Interviewer: The target is a glycoside hydrolase family 108 protein from Alistipes.

Target sequence: MARAKLLQPFILKWEGGFVNDPLDRGGATNKGITIGTFRQFYGKDASVEQLKAITDEQWLTIFEAGYWNPWRADEIANQSIANIVVDWAWASGTKTSIKQVQRILNTTVDGVVGPKTLTAINSANPRELFDRIHAARLAFVDDIVRRNPSQSRFIRGWKNRINDIKFSAK

Starting minibinder: SSLENIFFRFFMRLANTDDEEEFQELYEEAKELIESSGDEELFAEFLEFVKQIAKENGYPDVYQ

Designer: All structures here are computer models, and the effects on binding are predicted from them rather than measured.

Interviewer: The binder's Ser36, in helix 2, rests against the target's Asp24. What does Ser36Gly do?

Designer: It comes out ahead in the prediction and is kept. Gly36 only grazes the target's Asp21, Pro22 and Arg25. Dropping the side chain may let the helix settle beside this loop.

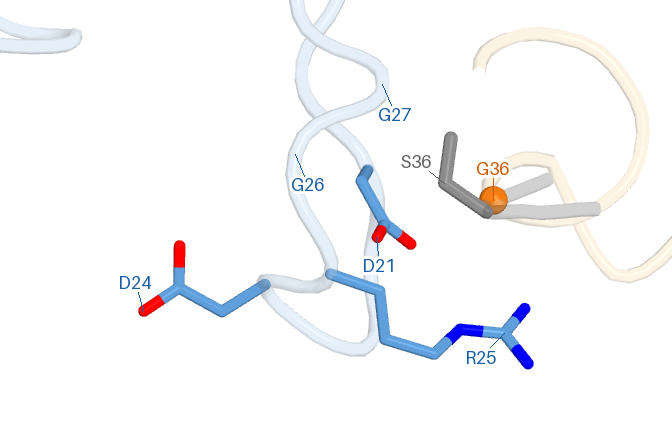
Ser36Gly near the target's Asp21, Asp24 and Arg25, with the old side chain gray, the replacement orange and target residues blue. Throughout, dashed lines are the polar contacts of just the one model drawn; a bond that most other predictions lack is treated as absent in the text.

Interviewer: Arg13, in binder helix 1, hydrogen-bonds to the target's Tyr67 and Trp90 backbone and touches Ser92. What about Arg13His?

Designer: Predicted binding is improved, so it carries forward. His13 keeps the Trp90 bond and lies against Ser92 and Gly93, where a compact ring probably fits better. The binder's Arg9 also bonds to the Trp90 backbone now, but loses its salt bridge to the target's Glu15.

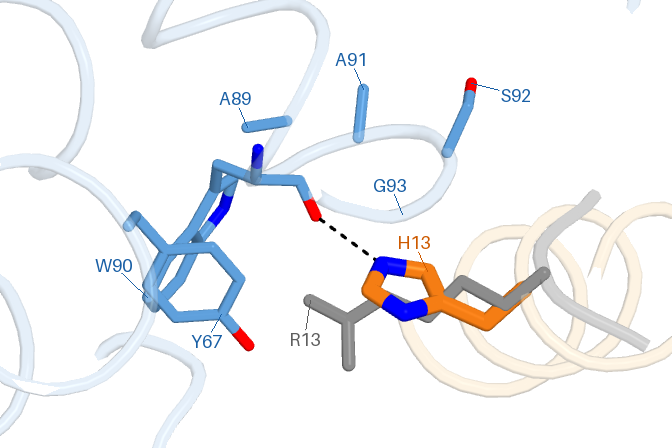
Arg13His with the target's Tyr67, Trp90, Ser92 and Gly93.

Interviewer: Leu33Val changes a helix 2 residue that leans on the target's Gly27 and Thr29. How does it fare?

Designer: It ranks higher and joins the best design so far. Val33 retains both contacts and adds Thr34, suggesting that a shorter hydrophobic side chain nestles better here.

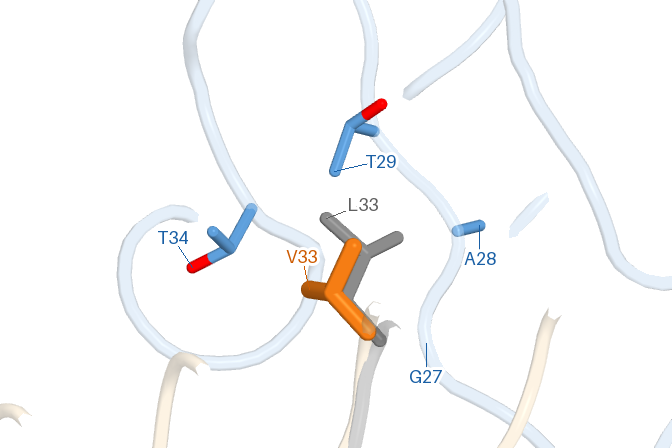
Leu33Val beside the target's Gly27, Thr29 and Thr34.

Interviewer: In helix 1, Glu4 touches the target's Phe154. What happens with Glu4Trp?

Designer: It is predicted to destabilize the complex, so Glu4 stays. Tryptophan reaches both Phe154 and Arg153, so the contacts don't explain the loss. Giving up a negative charge near that arginine might matter.

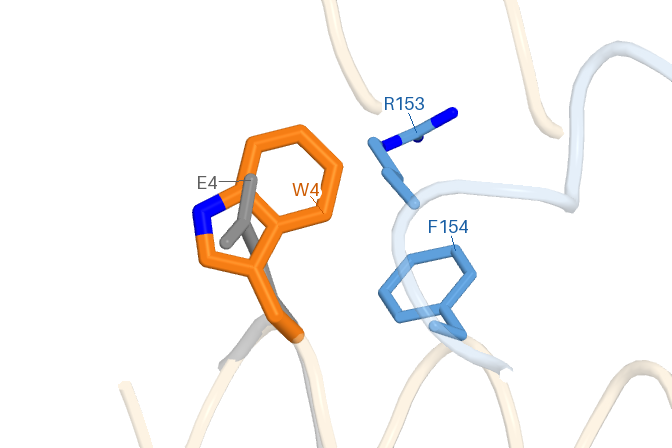
Glu4Trp with the target's Arg153 and Phe154.

Interviewer: Asn16, in helix 1, touches the target's Thr96 and Phe140, its backbone bonding to Thr96. Glu56, in helix 3, has no consistent partner. And Asn16Ser/Glu56Gln?

Designer: The pair is predicted to stabilize the complex, and both are adopted. Ser16 preserves those contacts and adds Ser92, while Gln56 hydrogen-bonds to the backbone of the target's Arg147. A closer fit, the new bond or both could be responsible.

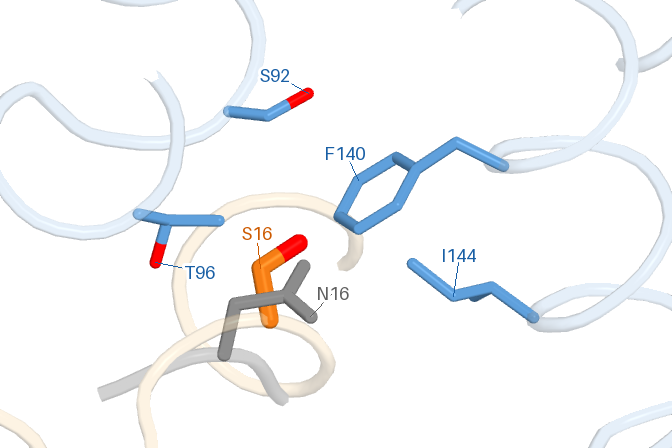
Asn16Ser among the target's Ser92, Thr96 and Phe140.

Interviewer: Ser2, at the start of helix 1, touches the target's Gly16 and bonds to the Gly17 backbone. What does Ser2Ala change?

Designer: Predicted binding is unchanged, and Ser2 remains. Alanine still meets Gly16 but loses the hydrogen bond, which apparently contributes little.

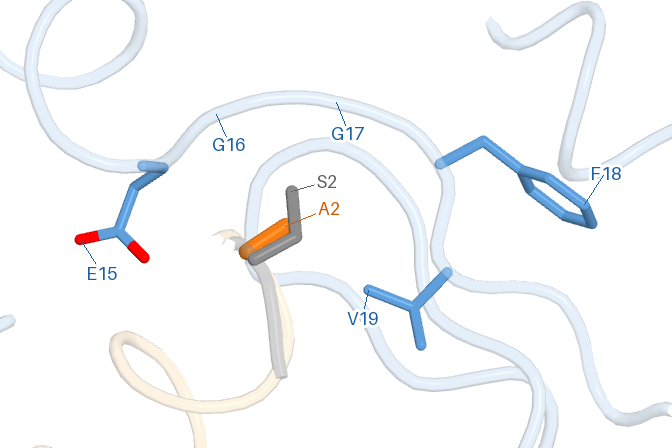
Ser2Ala near the target's Gly16 and Gly17.

Interviewer: Phe49, in helix 3, lies against the target's Gln151. What about Phe49Ile?

Designer: It ranks about level, so phenylalanine stays. Ile49 touches Gln151 and also Asn148, suggesting that a nonpolar side chain can serve without an aromatic ring.

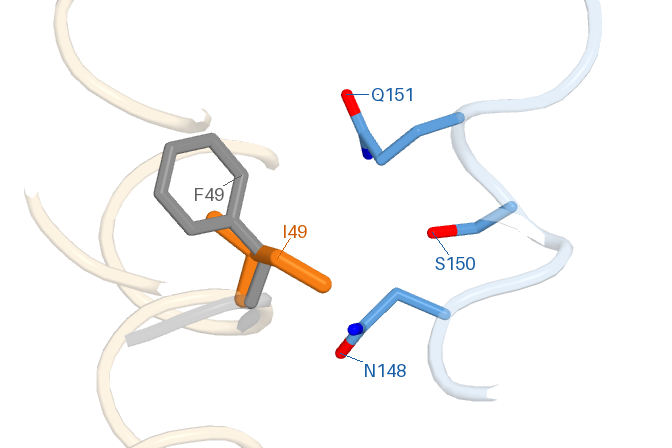
Phe49Ile beside the target's Asn148 and Gln151.

Interviewer: Phe8, in helix 1, sits against the target's Phe154 and Trp158, and Gly36 skims its Asp21 to Leu23 stretch. How does Phe8Gln/Gly36Ala do?

Designer: It comes out far behind in the prediction, and neither is kept. Gln8 touches Phe154 and hydrogen-bonds to Trp158, while Ala36 presses on Asp21. A polar amide is probably a poor substitute for a ring among aromatics, though the alanine could share the blame.

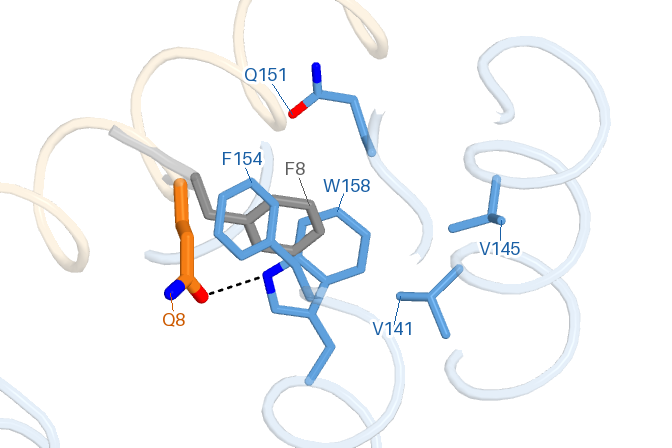
Phe8Gln with the target's Phe154 and Trp158.

Interviewer: Glu35, in helix 2, just brushes the target's Leu23 and Arg25. What does Glu35Arg do?

Designer: The prediction hardly moves, and Glu35 is retained. Arg35 puts a positive charge near Arg25, but at the rim of the interface, flexible side chains and water may soften the repulsion.

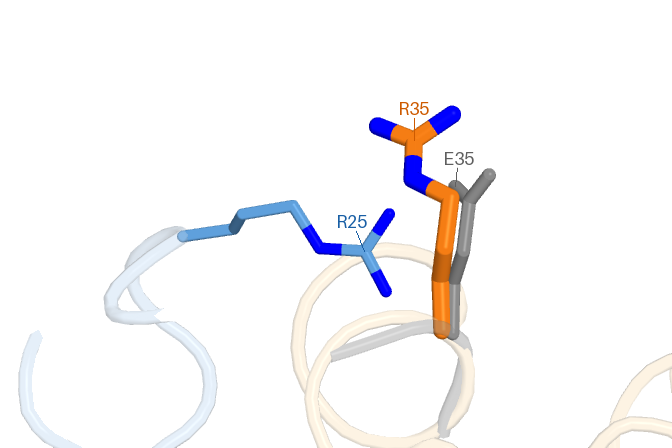
Glu35Arg near the target's Arg25.

Interviewer: His13 bonds to the target's Trp90 backbone and contacts Ser92 and Gly93. What follows from His13Lys?

Designer: Predicted binding is sharply reduced, so histidine stays. Lys13 bonds to Tyr67 and touches Ala91 and Ser92, but lets go of Trp90 and Gly93. The binder's Arg9 loses its own Tyr67 bond and regains the Glu15 salt bridge. As with arginine, a long, positively charged side chain seems to suit this spot less well than the ring.

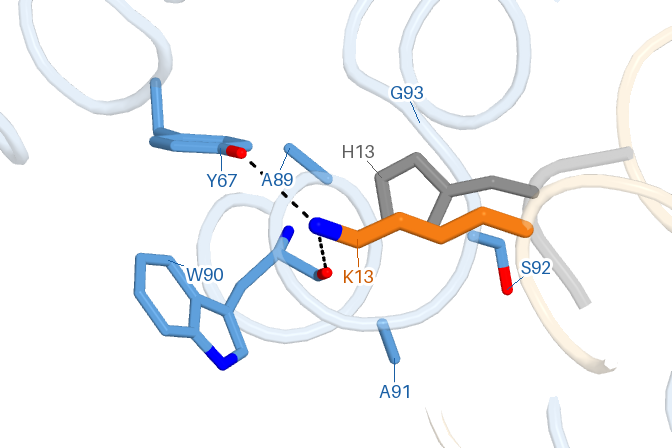
His13Lys with the target's Tyr67, Trp90, Ala91 and Ser92.

Interviewer: Phe11, in helix 1, covers the target's Ile144, Asn148 and Gln151. What about Phe11Ala?

Designer: It ranks much lower and is discarded. Ala11 touches only Phe154, and the binder's Arg9 loses contact with Trp158. A methyl group presumably cannot cover the surface that the ring buries.

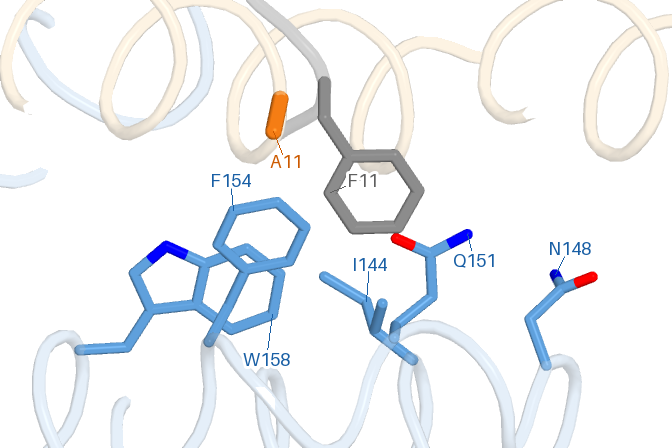
Phe11Ala among the target's Ile144, Asn148, Gln151 and Phe154.

Interviewer: Back at Phe49, against the target's Gln151, how does Phe49Tyr fare?

Designer: It is predicted to destabilize the complex strongly, so Phe49 remains. Tyr49 touches and hydrogen-bonds to both Ser150 and Gln151, which doesn't account for the drop. Since isoleucine is tolerated, the hydroxyl's extra length or its cost in leaving water may be the trouble.

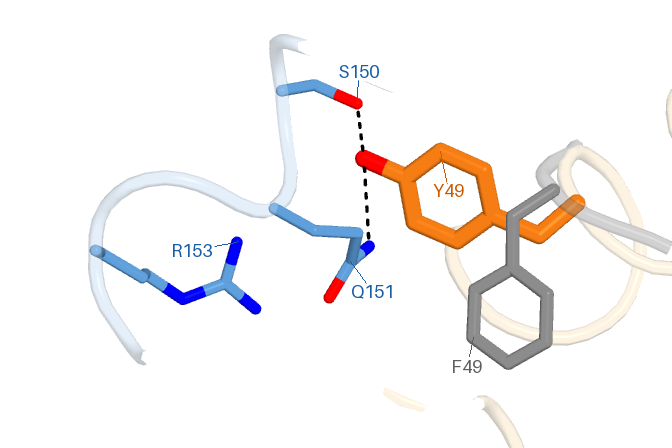
Phe49Tyr beside the target's Ser150 and Gln151.

Interviewer: Phe8 rests on the target's Phe154 and Trp158. What does Phe8Asp do?

Designer: Predicted binding is greatly reduced, and the replacement is dropped. Asp8 still touches Phe154, but both it and the binder's Arg9 lose Trp158. A short, charged side chain is probably costly against this aromatic patch. With no accompanying replacement, this shows that position 8 itself matters in the model.

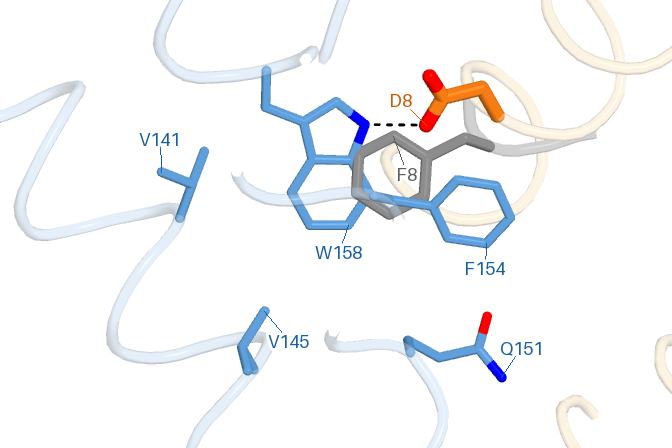
Phe8Asp with the target's Phe154 and Trp158.

Interviewer: Gly36 lightly meets the target's Asp21, Pro22 and Leu23. What if Gly36Ser restores the starting residue?

Designer: It ranks about the same, and glycine stays. Ser36 skims those residues plus Arg25 and Gly27, without its original Asp24 contact. Glycine's earlier advantage may therefore depend on the surrounding residues, which have since changed.

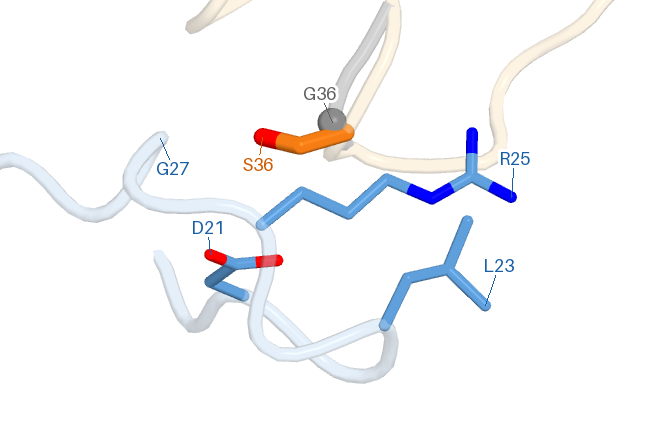
Gly36Ser near the target's Asp21, Leu23, Arg25 and Gly27.

Interviewer: In helix 1, Leu3 touches the target's Val19, and Phe8 its Phe154 and Trp158. How about Leu3Tyr/Phe8Met?

Designer: The pair comes out behind in the prediction and is set aside. Tyr3 spreads over Val19, Asn20 and Gly27 and bonds to the Asp21 and Gly27 backbones. Met8 keeps Phe154 but loses Trp158. That loss may outweigh the new bonds, although the two effects cannot be separated.

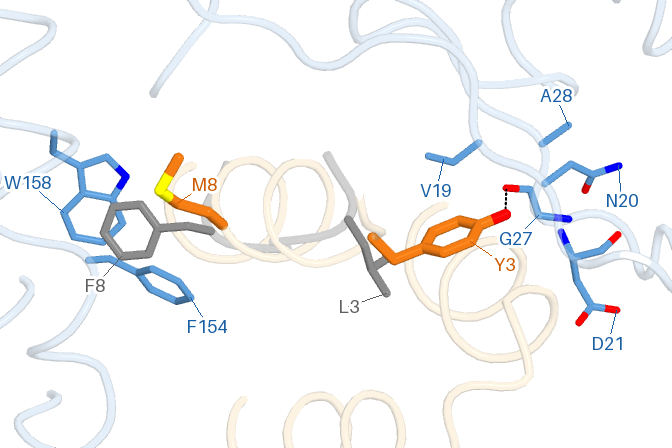
Leu3Tyr/Phe8Met with the target's Val19, Asp21, Gly27, Phe154 and Trp158.

Interviewer: Glu35 has only glancing contact with the target's Leu23 and Arg25. What does Glu35Ser change?

Designer: Predicted binding is essentially unchanged, so glutamate remains. Ser35 just brushes Leu23. With negative, positive and neutral residues ranking alike, this position seems to contribute little.

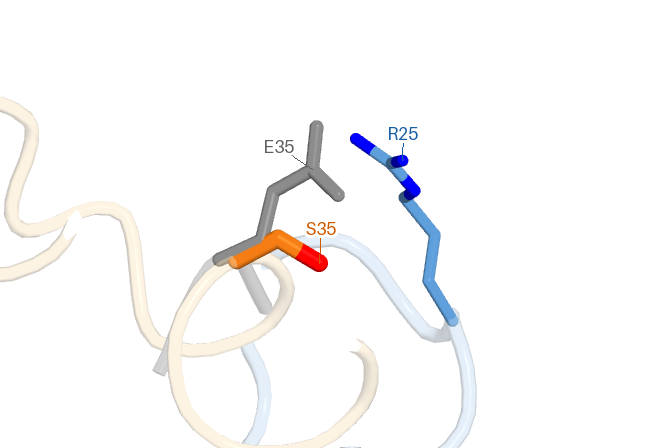
Glu35Ser near the target's Arg25.

Interviewer: Ser16 fits against the target's Ser92, Thr96 and Phe140, with a backbone bond to Thr96. What happens with Ser16Tyr?

Designer: It ranks far lower, and serine stays. Tyr16 touches Thr96, Phe140, Ile144 and Arg147 and bonds to Asp143, but loses the Ser92 contact and the backbone bond. The binder's Met12 also loses Phe140. The bulky ring probably disturbs the seating of helix 1.

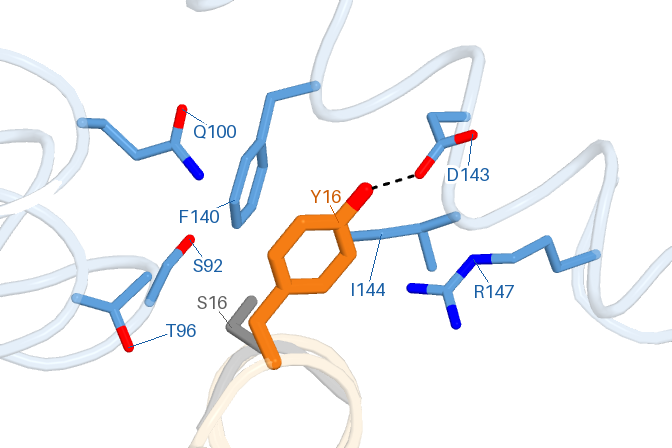
Ser16Tyr among the target's Ser92, Thr96, Phe140, Asp143, Ile144 and Arg147.

Interviewer: Which design is best overall?

Designer: The one carrying Arg13His/Asn16Ser/Leu33Val/Ser36Gly/Glu56Gln. It comes out far ahead of the start in the prediction, and its interface is modelled with confidence.

Final sequence: SSLENIFFRFFMHLASTDDEEEFQELYEEAKEVIEGSGDEELFAEFLEFVKQIAKQNGYPDVYQ

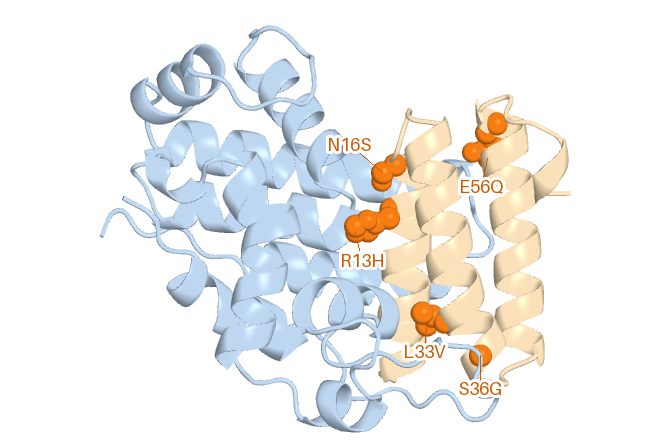
The final complex, with the target pale blue, the binder pale orange and side chains that differ from the start as orange spheres.

Interviewer: What does this target want from a binder?

Designer: The predictions favor an interface carried by helix 1, with phenylalanine at binder position 8 against the target's Phe154 and Trp158, and another at 11 over Ile144, Asn148 and Gln151. They prefer histidine at 13, beside the Trp90 backbone, and a small residue at 16. Arg9 and Met12 also contact this region extensively, though neither is varied.

On the other helices, they favor valine over leucine at 33, glycine or serine at 36, and phenylalanine or isoleucine at 49. Glutamine at 56 may help, but appears only alongside Ser16. Positions 2 and 35 look tolerant.

The modelled results argue against tryptophan at 4, aspartate and probably glutamine or methionine at 8, alanine at 11, lysine or arginine at 13, and tyrosine at 16 or 49. Several of those add hydrogen bonds or contacts and still rank lower, so fit appears to matter more than extra contacts.